A protein surface that mixes carboxylates, amides and exposed aromatic rings poses a double problem: a binder has to cover the rings while compensating the polar groups for the water they lose. The target here, a universal stress protein from Halobacteria, presented such a surface, rich in acidic residues. The binder was a nanobody (VHH). All structures were modelled and all effects on binding were judged by computer, with nothing measured.

Target sequence: MYRILVALDTDVARAESQASTIESLPGSTEDVTAVLTHVFQDNPDGRSVQQLDGVRHIADRFDEAGIDYEYYETSGEPAPELIEAATALDADMLCLSGRKQTPTGKVIFGSVTQSVILETDLPVVTVSPGE

Starting nanobody: EVQLVESGGGVVQPGGSLRLSCAASGFTFSDYAMYWYRQAAGIERELIASIWYDRVTNYVDSVKGRFTISRDNSENTMYLQMNSLRAEDTGLYYCAAFPIRRRVDSNDYWGQGTLVTVSS

This is the structural model for those sequences.
């Protein structure tokens, strides 16, 4: 099984873009396991990863599409924790949503995405949030 | 038969400590994320801590720095060390096991709870 760590925050639009990317992969229903992952920097409401809106949305969508998925959560600084999680979960790839463009067309990444790209030796897929 | 059995509850004064245990049987312990919940009278059950795999932990803000969750996969047991206990920590403490991977046969498991009373 090809294991993709999908780094999710609470935003449904970013989660939608990540789900679309996973669903479009060849063999996504037969050969892929998506690991729906969140890094808590704080947790004032005491929520589990399964209770986050973006995560629930993707899980429902993957259930309908027949895509295998697992959950994972951890706490701490997002970039180091995502890199450590990729090792612990035997991930083959990470899927991140922190890509954007400036008004002049320059591609930039959020600080978490940039740190992960620079520090992992795994393939990284970045997606833009849909508008 | 799956069992989650909490122990270690009791009566303690404010500022005191207790250590809760959750002994698991009847399922592959290492395939589950383990959770502590608490329920005070008249309040919905609330998540207070979780632990994934060996050491990956998460805490609700009200217990950070005071409570420590841990697990021993070789003993199929999860623990909650509770320090600096306050009256608002009084409640019934439940352990729960949620599968890391959901399948048709996946089940969530809950213990029956152990009572913690913090009173002077």
């Amino acid at each position: 099984m090809y294991r993709i760590l999908v780094a999710l925050d609470t935003d449904v639009a970013r989660a939608e873009s990540q789900a679309s990317t996973i669903e479009s992969l060849p063999g996504s229903t037969e050969d892929v396991t998506a690991v729906l992952t969140h890094v808590f920097q704080d947790n004032p409401d005491g929520r589990s990863v399964q209770q986050l809106d973006g995560v629930r949305h993707i899980a429902d969508r993957f259930d309908e599409a027949g895509i295998d998925y697992e959950y994972y959560e951890t706490s701490g600084e997002p970039a180091p924790e995502l890199i450590e999680a990729a090792t612990a979960l035997d991930a083959d790839m990470l899927c991140l949503s922190g890509r954007k463009q400036t008004p002049t067309g320059k591609v930039i990444f959020g600080s978490v995405t940039q740190s992960v790209i620079l520090e992992t030796d795994l393939p990284v897929v970045t997606v833009s949030p849909g508008e | 038969e799956v069992q989650l059995v909490e122990s270690g509850g009791g009566v303690v004064q404010p500022g005191g400590s207790l250590r809760l245990s959750c002994a698991a049987s009847g399922f592959t312990f290492s395939d589950y994320a383990m959770y502590w919940y608490r329920q005070a009278a008249g309040i919905e059950r609330e998540l207070i801590a979780s632990i994934w795999y060996d050491r990956v932990t998460n805490y609700v803000d009200s217990v950070k720095g005071r409570f420590t969750i841990s697990r021993d996969n070789s003993e199929n047991t999860m623990y909650l060390q509770m320090n600096s206990l306050r009256a608002e920590d009084t409640g019934l403490y439940y352990c729960a096991a949620f599968p890391i991977r959901r399948r048709v046969d996946s089940n969530d498991y809950w213990g029956q709870g152990t009572l913690v009373t913090v009173s002077s």

Numbering is sequential along each chain and follows no antibody scheme. Each step made one or more replacements in the current lead, the best design up to that point. The starting nanobody could not be placed reliably on the target, so what its residues touched was unknown.

The first step was Ser50Asp, which put a carboxylate in place of a small hydroxyl in CDR2. The variant ranked lower than the starting design. Its placement was also uncertain, leaving no contacts to explain the drop.

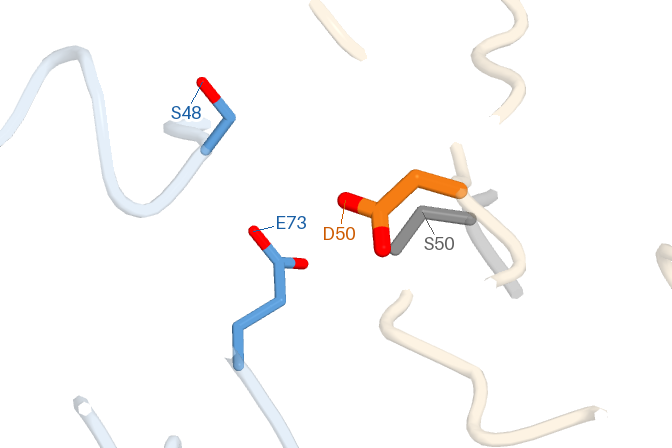
Ser50Asp is shown with the old side chain in gray, the new one in orange, and target residues Ser48 and Glu73 in blue. Here and below, any dashes link polar atoms that lie close in one sampled model; the discussion ignores those that don't recur across predictions.

Arg102Phe exchanged a positive charge in CDR3 for an aromatic ring. This design was expected to be a weaker binder, and no dependable binding mode emerged. Losing a cation may have been costly against so acidic a target.

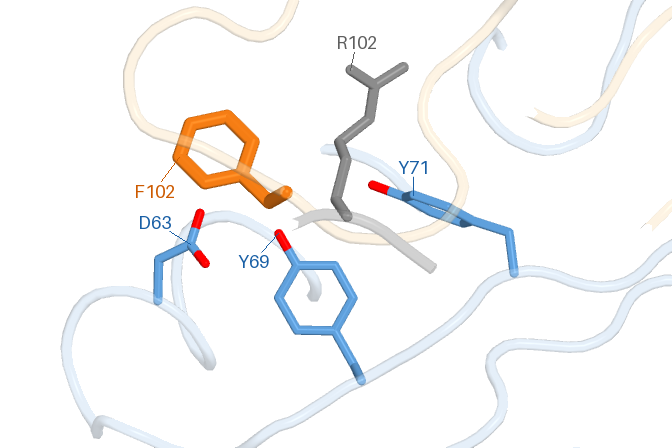
Arg102Phe is shown with target residues Asp63, Tyr69 and Tyr71.

Arg102Trp tried a larger ring at the same position. It ranked lower too, again without a trustworthy complex. Neither aromatic residue appeared to make up for what arginine offered.

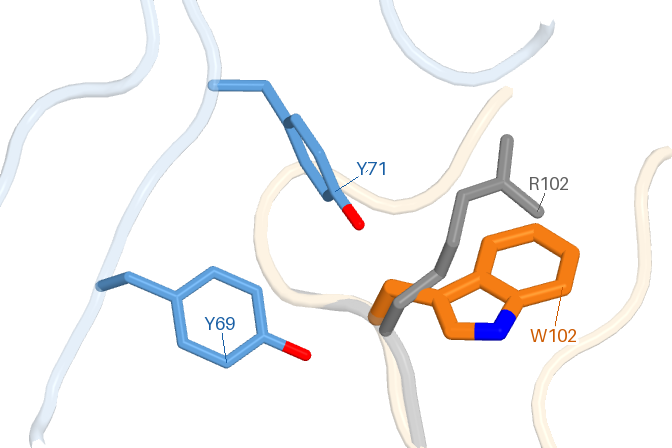
Arg102Trp is shown with target Tyr69 and Tyr71, the old binder laid onto the new pose.

Ser50Gln/Ile100Tyr lengthened a polar side chain in CDR2 and added a phenol to CDR3. The pair ranked below the starting design. With the geometry unresolved, the loss could not be traced to either replacement.

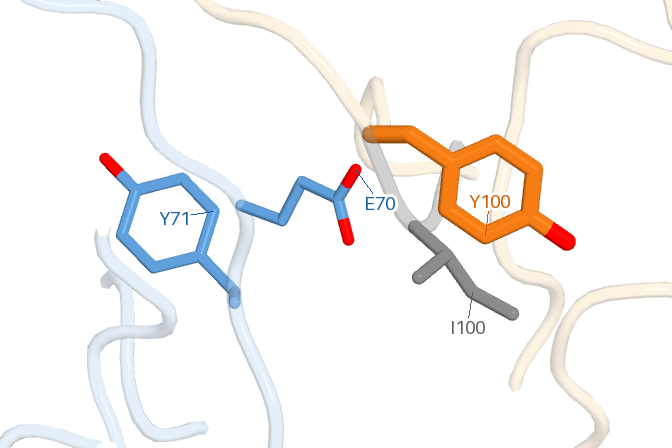
Ile100Tyr is shown with target residues Glu70 and Tyr71.

Asn58Glu turned a neutral CDR2 amide into a longer, acidic side chain. The prediction was for a weaker binder. Added negative charge may have been unwelcome, though the complex was too uncertain to show this.

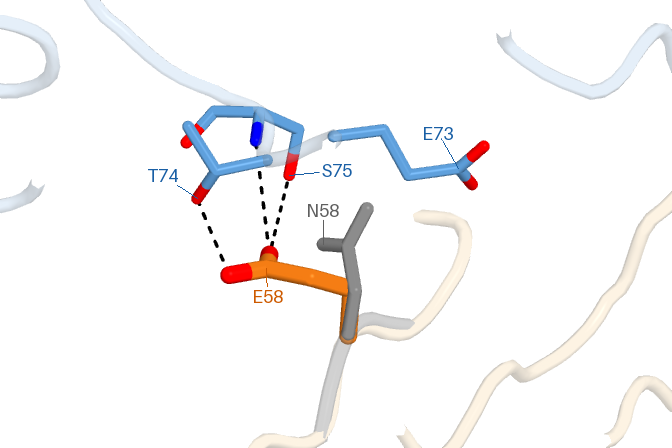
Asn58Glu is shown with target Glu73, Thr74 and Ser75, the old binder laid onto the new pose.

Trp52Lys/Arg103Tyr traded a ring for a charge in CDR2 and did the reverse in CDR3. It ranked lower, with no reliable structure to say why, and the starting design remained the current lead.

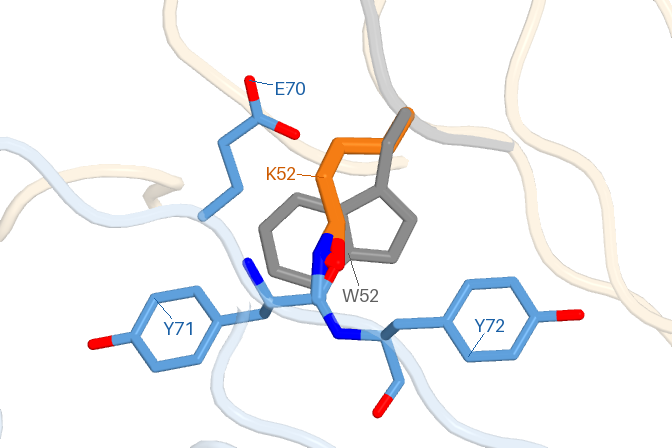
Trp52Lys is shown with target Glu70, Tyr71 and Tyr72, the old binder laid onto the new pose.

Tyr53Phe removed the hydroxyl from a CDR2 ring. The design ranked far higher and became the current lead. The nanobody now had a well-defined position, with Phe53 resting against the target's Tyr72. A plausible reason is that phenylalanine could lie there without the cost of stripping water from a hydroxyl.

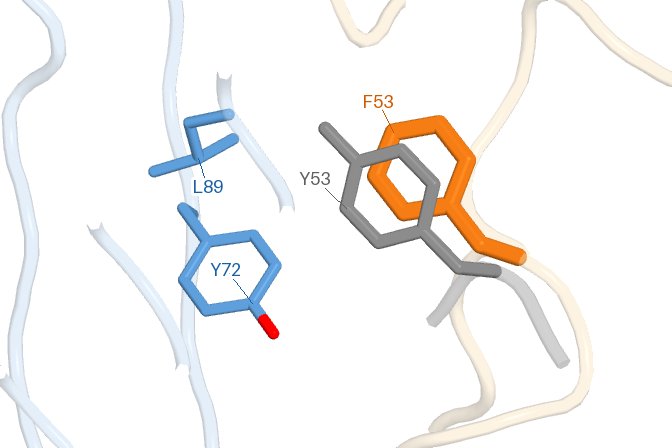
Tyr53Phe is shown with target residues Tyr72 and Leu89.

Phe98Arg/Ile100Ala altered two hydrophobic CDR3 residues in the Phe53 design. Phe98 had grazed the target's Gln50, and Ile100 its Glu70 and Tyr71. The result was expected to be a much weaker binder, and it could no longer be placed with confidence. Such light contacts hardly explained the loss, so one or both residues may have supported the shape of the loop.

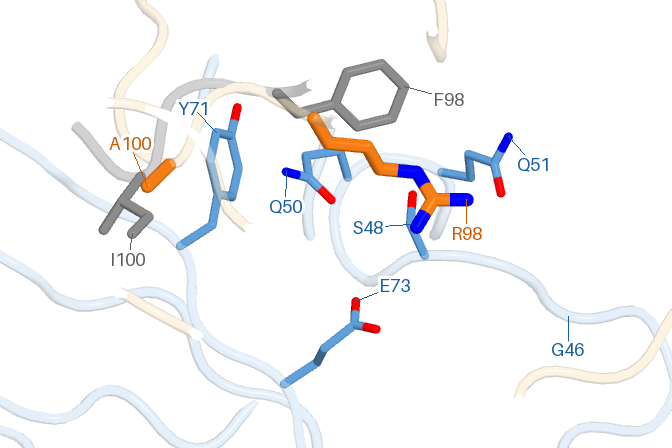
Phe98Arg/Ile100Ala is shown with target residues including Gln50, Gln51, Tyr71 and Glu73.

Asn58His put an imidazole in CDR2. The asparagine had lain against the target's Phe40 and hydrogen-bonded to its Asn43, Glu73 and Arg47 backbone. This variant ranked far below the current lead and lost its defined placement. Histidine can also donate and accept hydrogen bonds, but its bulkier ring probably could not match the geometry of the amide.

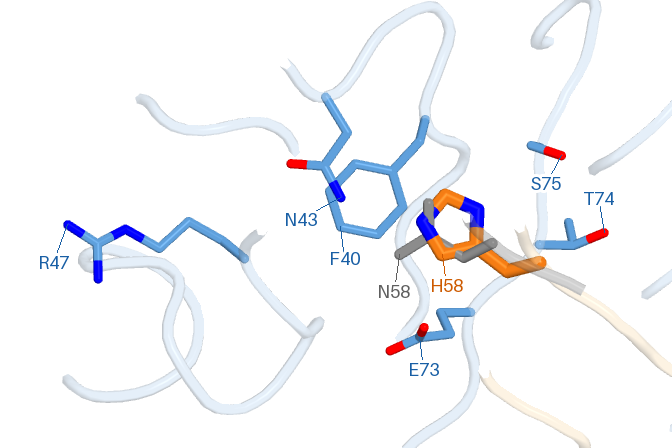
Asn58His is shown with target residues including Phe40, Asn43, Arg47 and Glu73.

Asn58Met offered those same target partners a flexible, nonpolar side chain. A much weaker binder was predicted. Met58 kept the contact with target Phe40 but made none of the hydrogen bonds. The binder's Asp61 also lost its backbone bond to target Asn43, although its Trp52 gained contact with target Val49. Taken with glutamate and histidine, this suggested that the site needed a short, neutral amide.

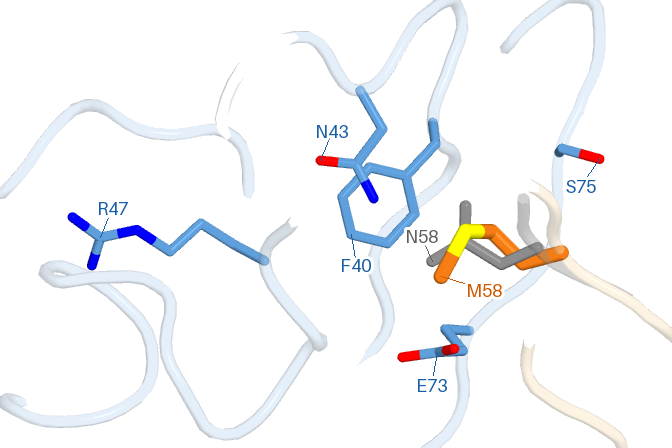
Asn58Met is shown with target residues including Phe40, Asn43, Arg47 and Glu73.

Arg102Met removed the charge from a CDR3 residue that had only brushed the target's Tyr69 and Tyr71. It ranked lower. Methionine settled more closely against both rings, so packing did not account for the result. As with phenylalanine and tryptophan here, the missing positive charge was a possible cause.

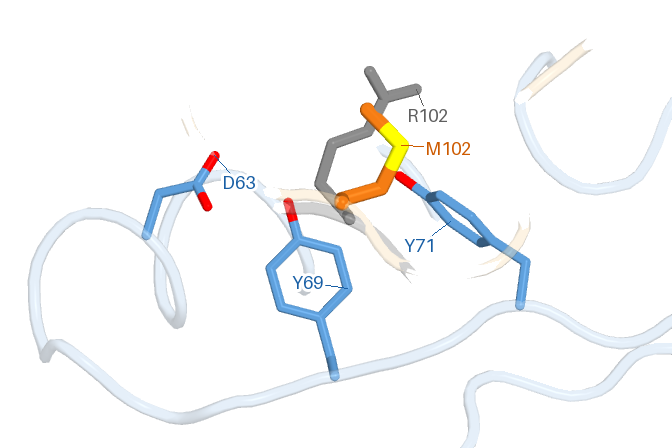
Arg102Met is shown with target residues Asp63, Tyr69 and Tyr71.

Ser50Asp/Arg101Asn changed CDR2 and CDR3 together. Ser50 had hydrogen-bonded to target Glu73, while Arg101 had lain against target Glu70 in a salt bridge, near the like charge of target Arg3. The design ranked far lower. Asp50 now pressed a negative charge against Glu73, and Asn101 touched Glu70 without pairing charges. The binder's Tyr35 and Val56 also lost their packing against target Glu73 and Tyr72, respectively. Repulsion and the broken salt bridge may both have contributed, and Ser50Asp alone had already been unfavorable in the starting design.

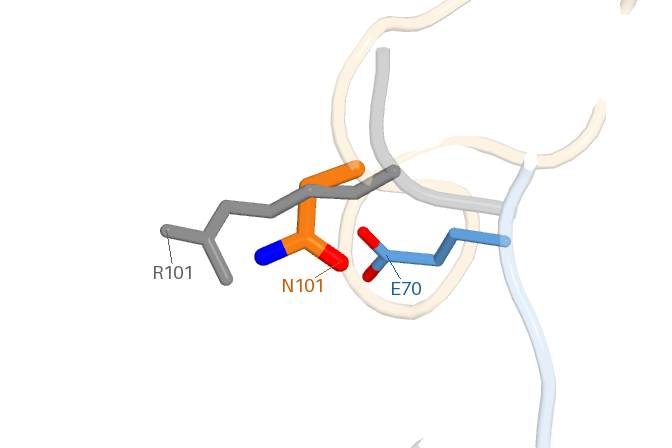
Arg101Asn is shown with target Glu70, the old binder laid onto the new pose.

Asp54Leu replaced a CDR2 carboxylate that had no persistent contact with the target. Expected to be a stronger binder, this design became the current lead, carrying Phe53 and Leu54. Leucine made no lasting contact either, but the binder's Tyr37 gained a hydrogen bond to target Ser48. Its Arg101 shifted its packing from target Glu70 to Arg3 and formed a salt bridge with target Asp90. The benefit seemed indirect, perhaps through less repulsion from the acidic surface or a change in loop shape.

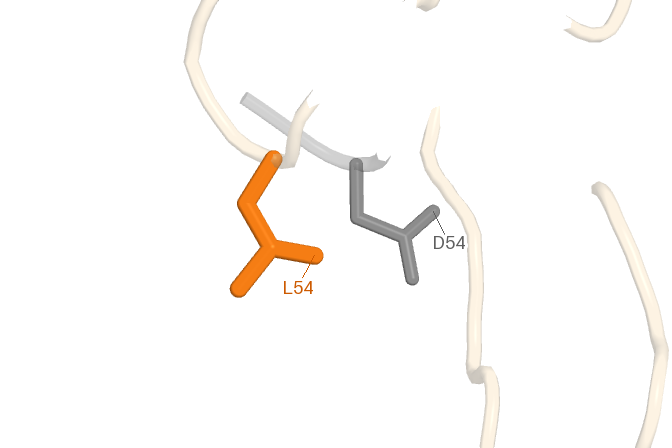
Asp54Leu is shown with no target residue close enough to be drawn.

Tyr35His/Phe98Leu reduced two aromatic side chains in size. Tyr35, in CDR1, had sat against the target's Ser48 and Glu73 and hydrogen-bonded to the latter, while Phe98 had skimmed its Gln50. The pair ranked far lower. His35 had no stable contact, whereas Leu98 still skimmed Gln50. The binder's Arg101 moved back to target Glu70 and lost its bridge to Asp90, and its Arg102 lost a hydrogen bond to the backbone of target Tyr69. Histidine was probably too short to stand in for tyrosine, but neither replacement was tested alone.

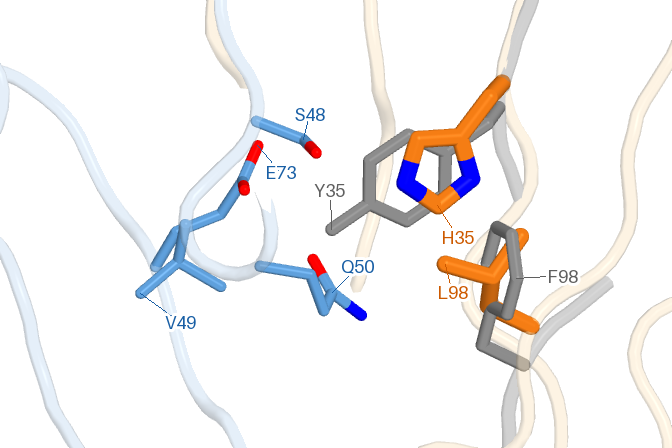
Tyr35His/Phe98Leu is shown with target residues Ser48, Val49, Gln50 and Glu73.

Phe29Ile/Arg103Pro changed residues in CDR1 and CDR3, neither of which had consistently touched the target. The variant was expected to be a much weaker binder. The new side chains also stayed off the target, but the nanobody shifted. CDR2 gained contacts with target Val49, Thr74 and Ala88, while framework Tyr37 lost its hydrogen bond to target Ser48 and framework Leu47 lost its backbone bond to target Gly46 and its packing against target Arg47. Phe29 usually supports CDR1 from within, and proline restricts a backbone, so either replacement could have reshaped a loop.

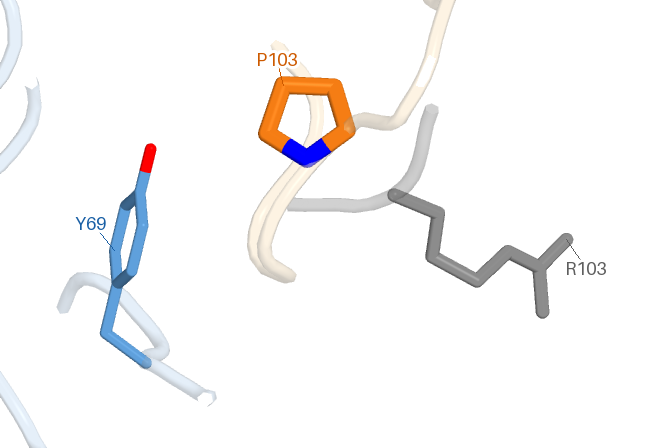
Arg103Pro is shown with target Tyr69, the old binder laid onto the new pose.

Trp52Asn put a small amide where a CDR2 indole had covered the target's Tyr71, Tyr72 and Glu73. It ranked far below the current lead. Asn52 only just reached Tyr72 and Glu73, and the binder's Tyr35 and Phe53 lost packing on this strand, while its Thr57 lost a hydrogen bond to target Ser75. New bonds to target Gln51 and the Tyr71 backbone did not compensate. The strand seemed to need a broad ring over it, consistent with the earlier pair containing Lys52.

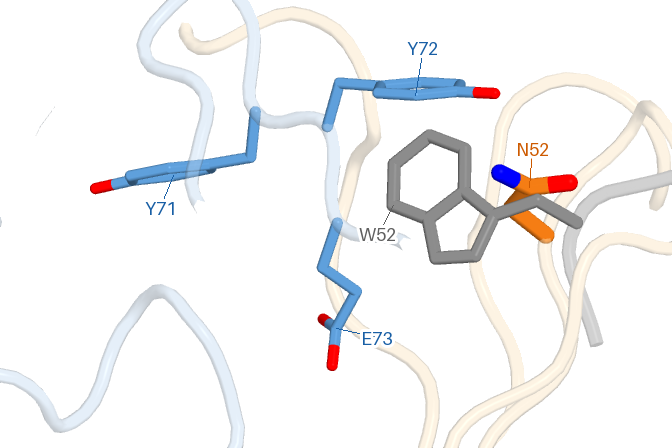
Trp52Asn is shown with target residues Tyr71, Tyr72 and Glu73.

Arg103Ile placed a branched hydrocarbon at a CDR3 position with no regular target partner. The ranking was essentially unchanged, and the current lead was kept. Ile103 found no partner either, and the neighboring Arg102 lost its packing against target Tyr69. Arginine thus appeared dispensable at 103, suggesting that the earlier pairs involving it had suffered from the residue introduced or from the accompanying replacement.

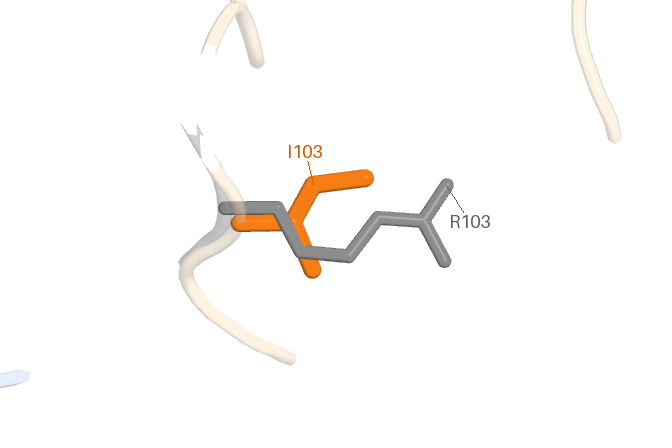
Arg103Ile is shown with no target residue near enough to appear.

Trp52Phe/Tyr59Arg made two changes in CDR2. Trp52 had covered the target's Tyr71, Tyr72 and Glu73, and Tyr59 had lightly touched its Asn43. This design ranked higher and became the current lead. Phe52 covered the same residues, and Arg59 stayed at the edge of Asn43. In the framework, Tyr37 gained packing against target Ser48, Glu44 a salt bridge to target Arg56, and the Arg45 backbone a hydrogen bond to target Gln51. The binder's Phe53 and Val56 ceased to pack against target Tyr72, and Val56 against target Thr74. The smaller ring may have let the framework settle closer, or the added cation may have suited the acidic target, but the two effects were not separated.

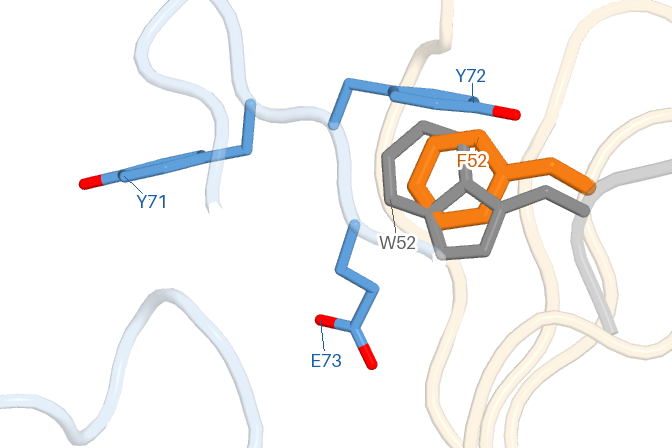
Trp52Phe is shown with target residues Tyr71, Tyr72 and Glu73.

The best design overall carried Trp52Phe/Tyr53Phe/Asp54Leu/Tyr59Arg. It ranked far higher than the starting nanobody, and its interface was predicted with confidence.

Final sequence: EVQLVESGGGVVQPGGSLRLSCAASGFTFSDYAMYWYRQAAGIERELIASIFFLRVTNRVDSVKGRFTISRDNSENTMYLQMNSLRAEDTGLYYCAAFPIRRRVDSNDYWGQGTLVTVSS

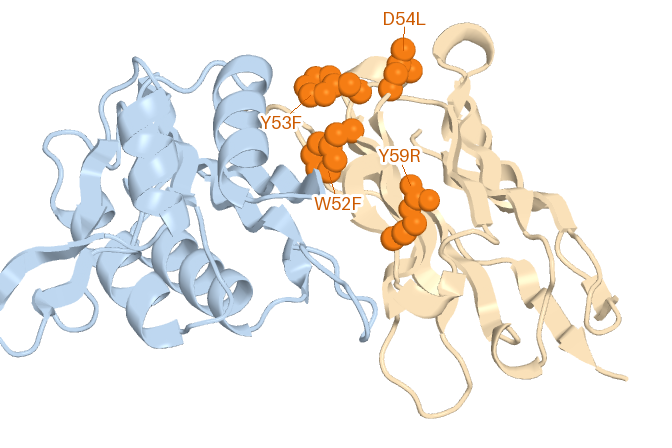
The final complex is shown with the target in pale blue, the binder in pale orange, and the side chains that differ from the start as orange spheres.

The predictions favored a binder that covered the target strand from Tyr71 to Glu73 with an aromatic ring and surrounded Glu73 with neutral hydrogen-bond donors. On the nanobody, that meant phenylalanine or tryptophan at 52, tyrosine at 35, serine at 50 and asparagine at 58, which also reached target Phe40, Asn43 and the Arg47 backbone. The evidence was firmest at 52 and 58, where single replacements were costly. Phenylalanine was preferred to tyrosine at 53, although its contact with target Tyr72 did not persist, and leucine was preferred to aspartate at 54.

Around this center, the favored model paired opposite charges: binder Arg55 with target Glu81 and Glu84, binder Arg101 with target Asp90, and binder Glu44 with target Arg47 and Arg56. Backbone hydrogen bonds joined the binder's Leu47, Thr57 and Asp61 to the target's Gly46, Ser75 and Asn43, respectively. None of these binder positions was tested on its own. At binder position 102, arginine outranked every hydrophobic substitute tried, whereas 103 tolerated isoleucine.

The predictions argued against an acid at binder position 50 or 58, a ring or nonpolar chain at 58, and a small polar residue at 52. They also suggested caution with the binder's Phe29, Phe98 and Ile100 and with proline in CDR3, since paired replacements there ranked far lower even where the original residues had touched the target lightly or not at all.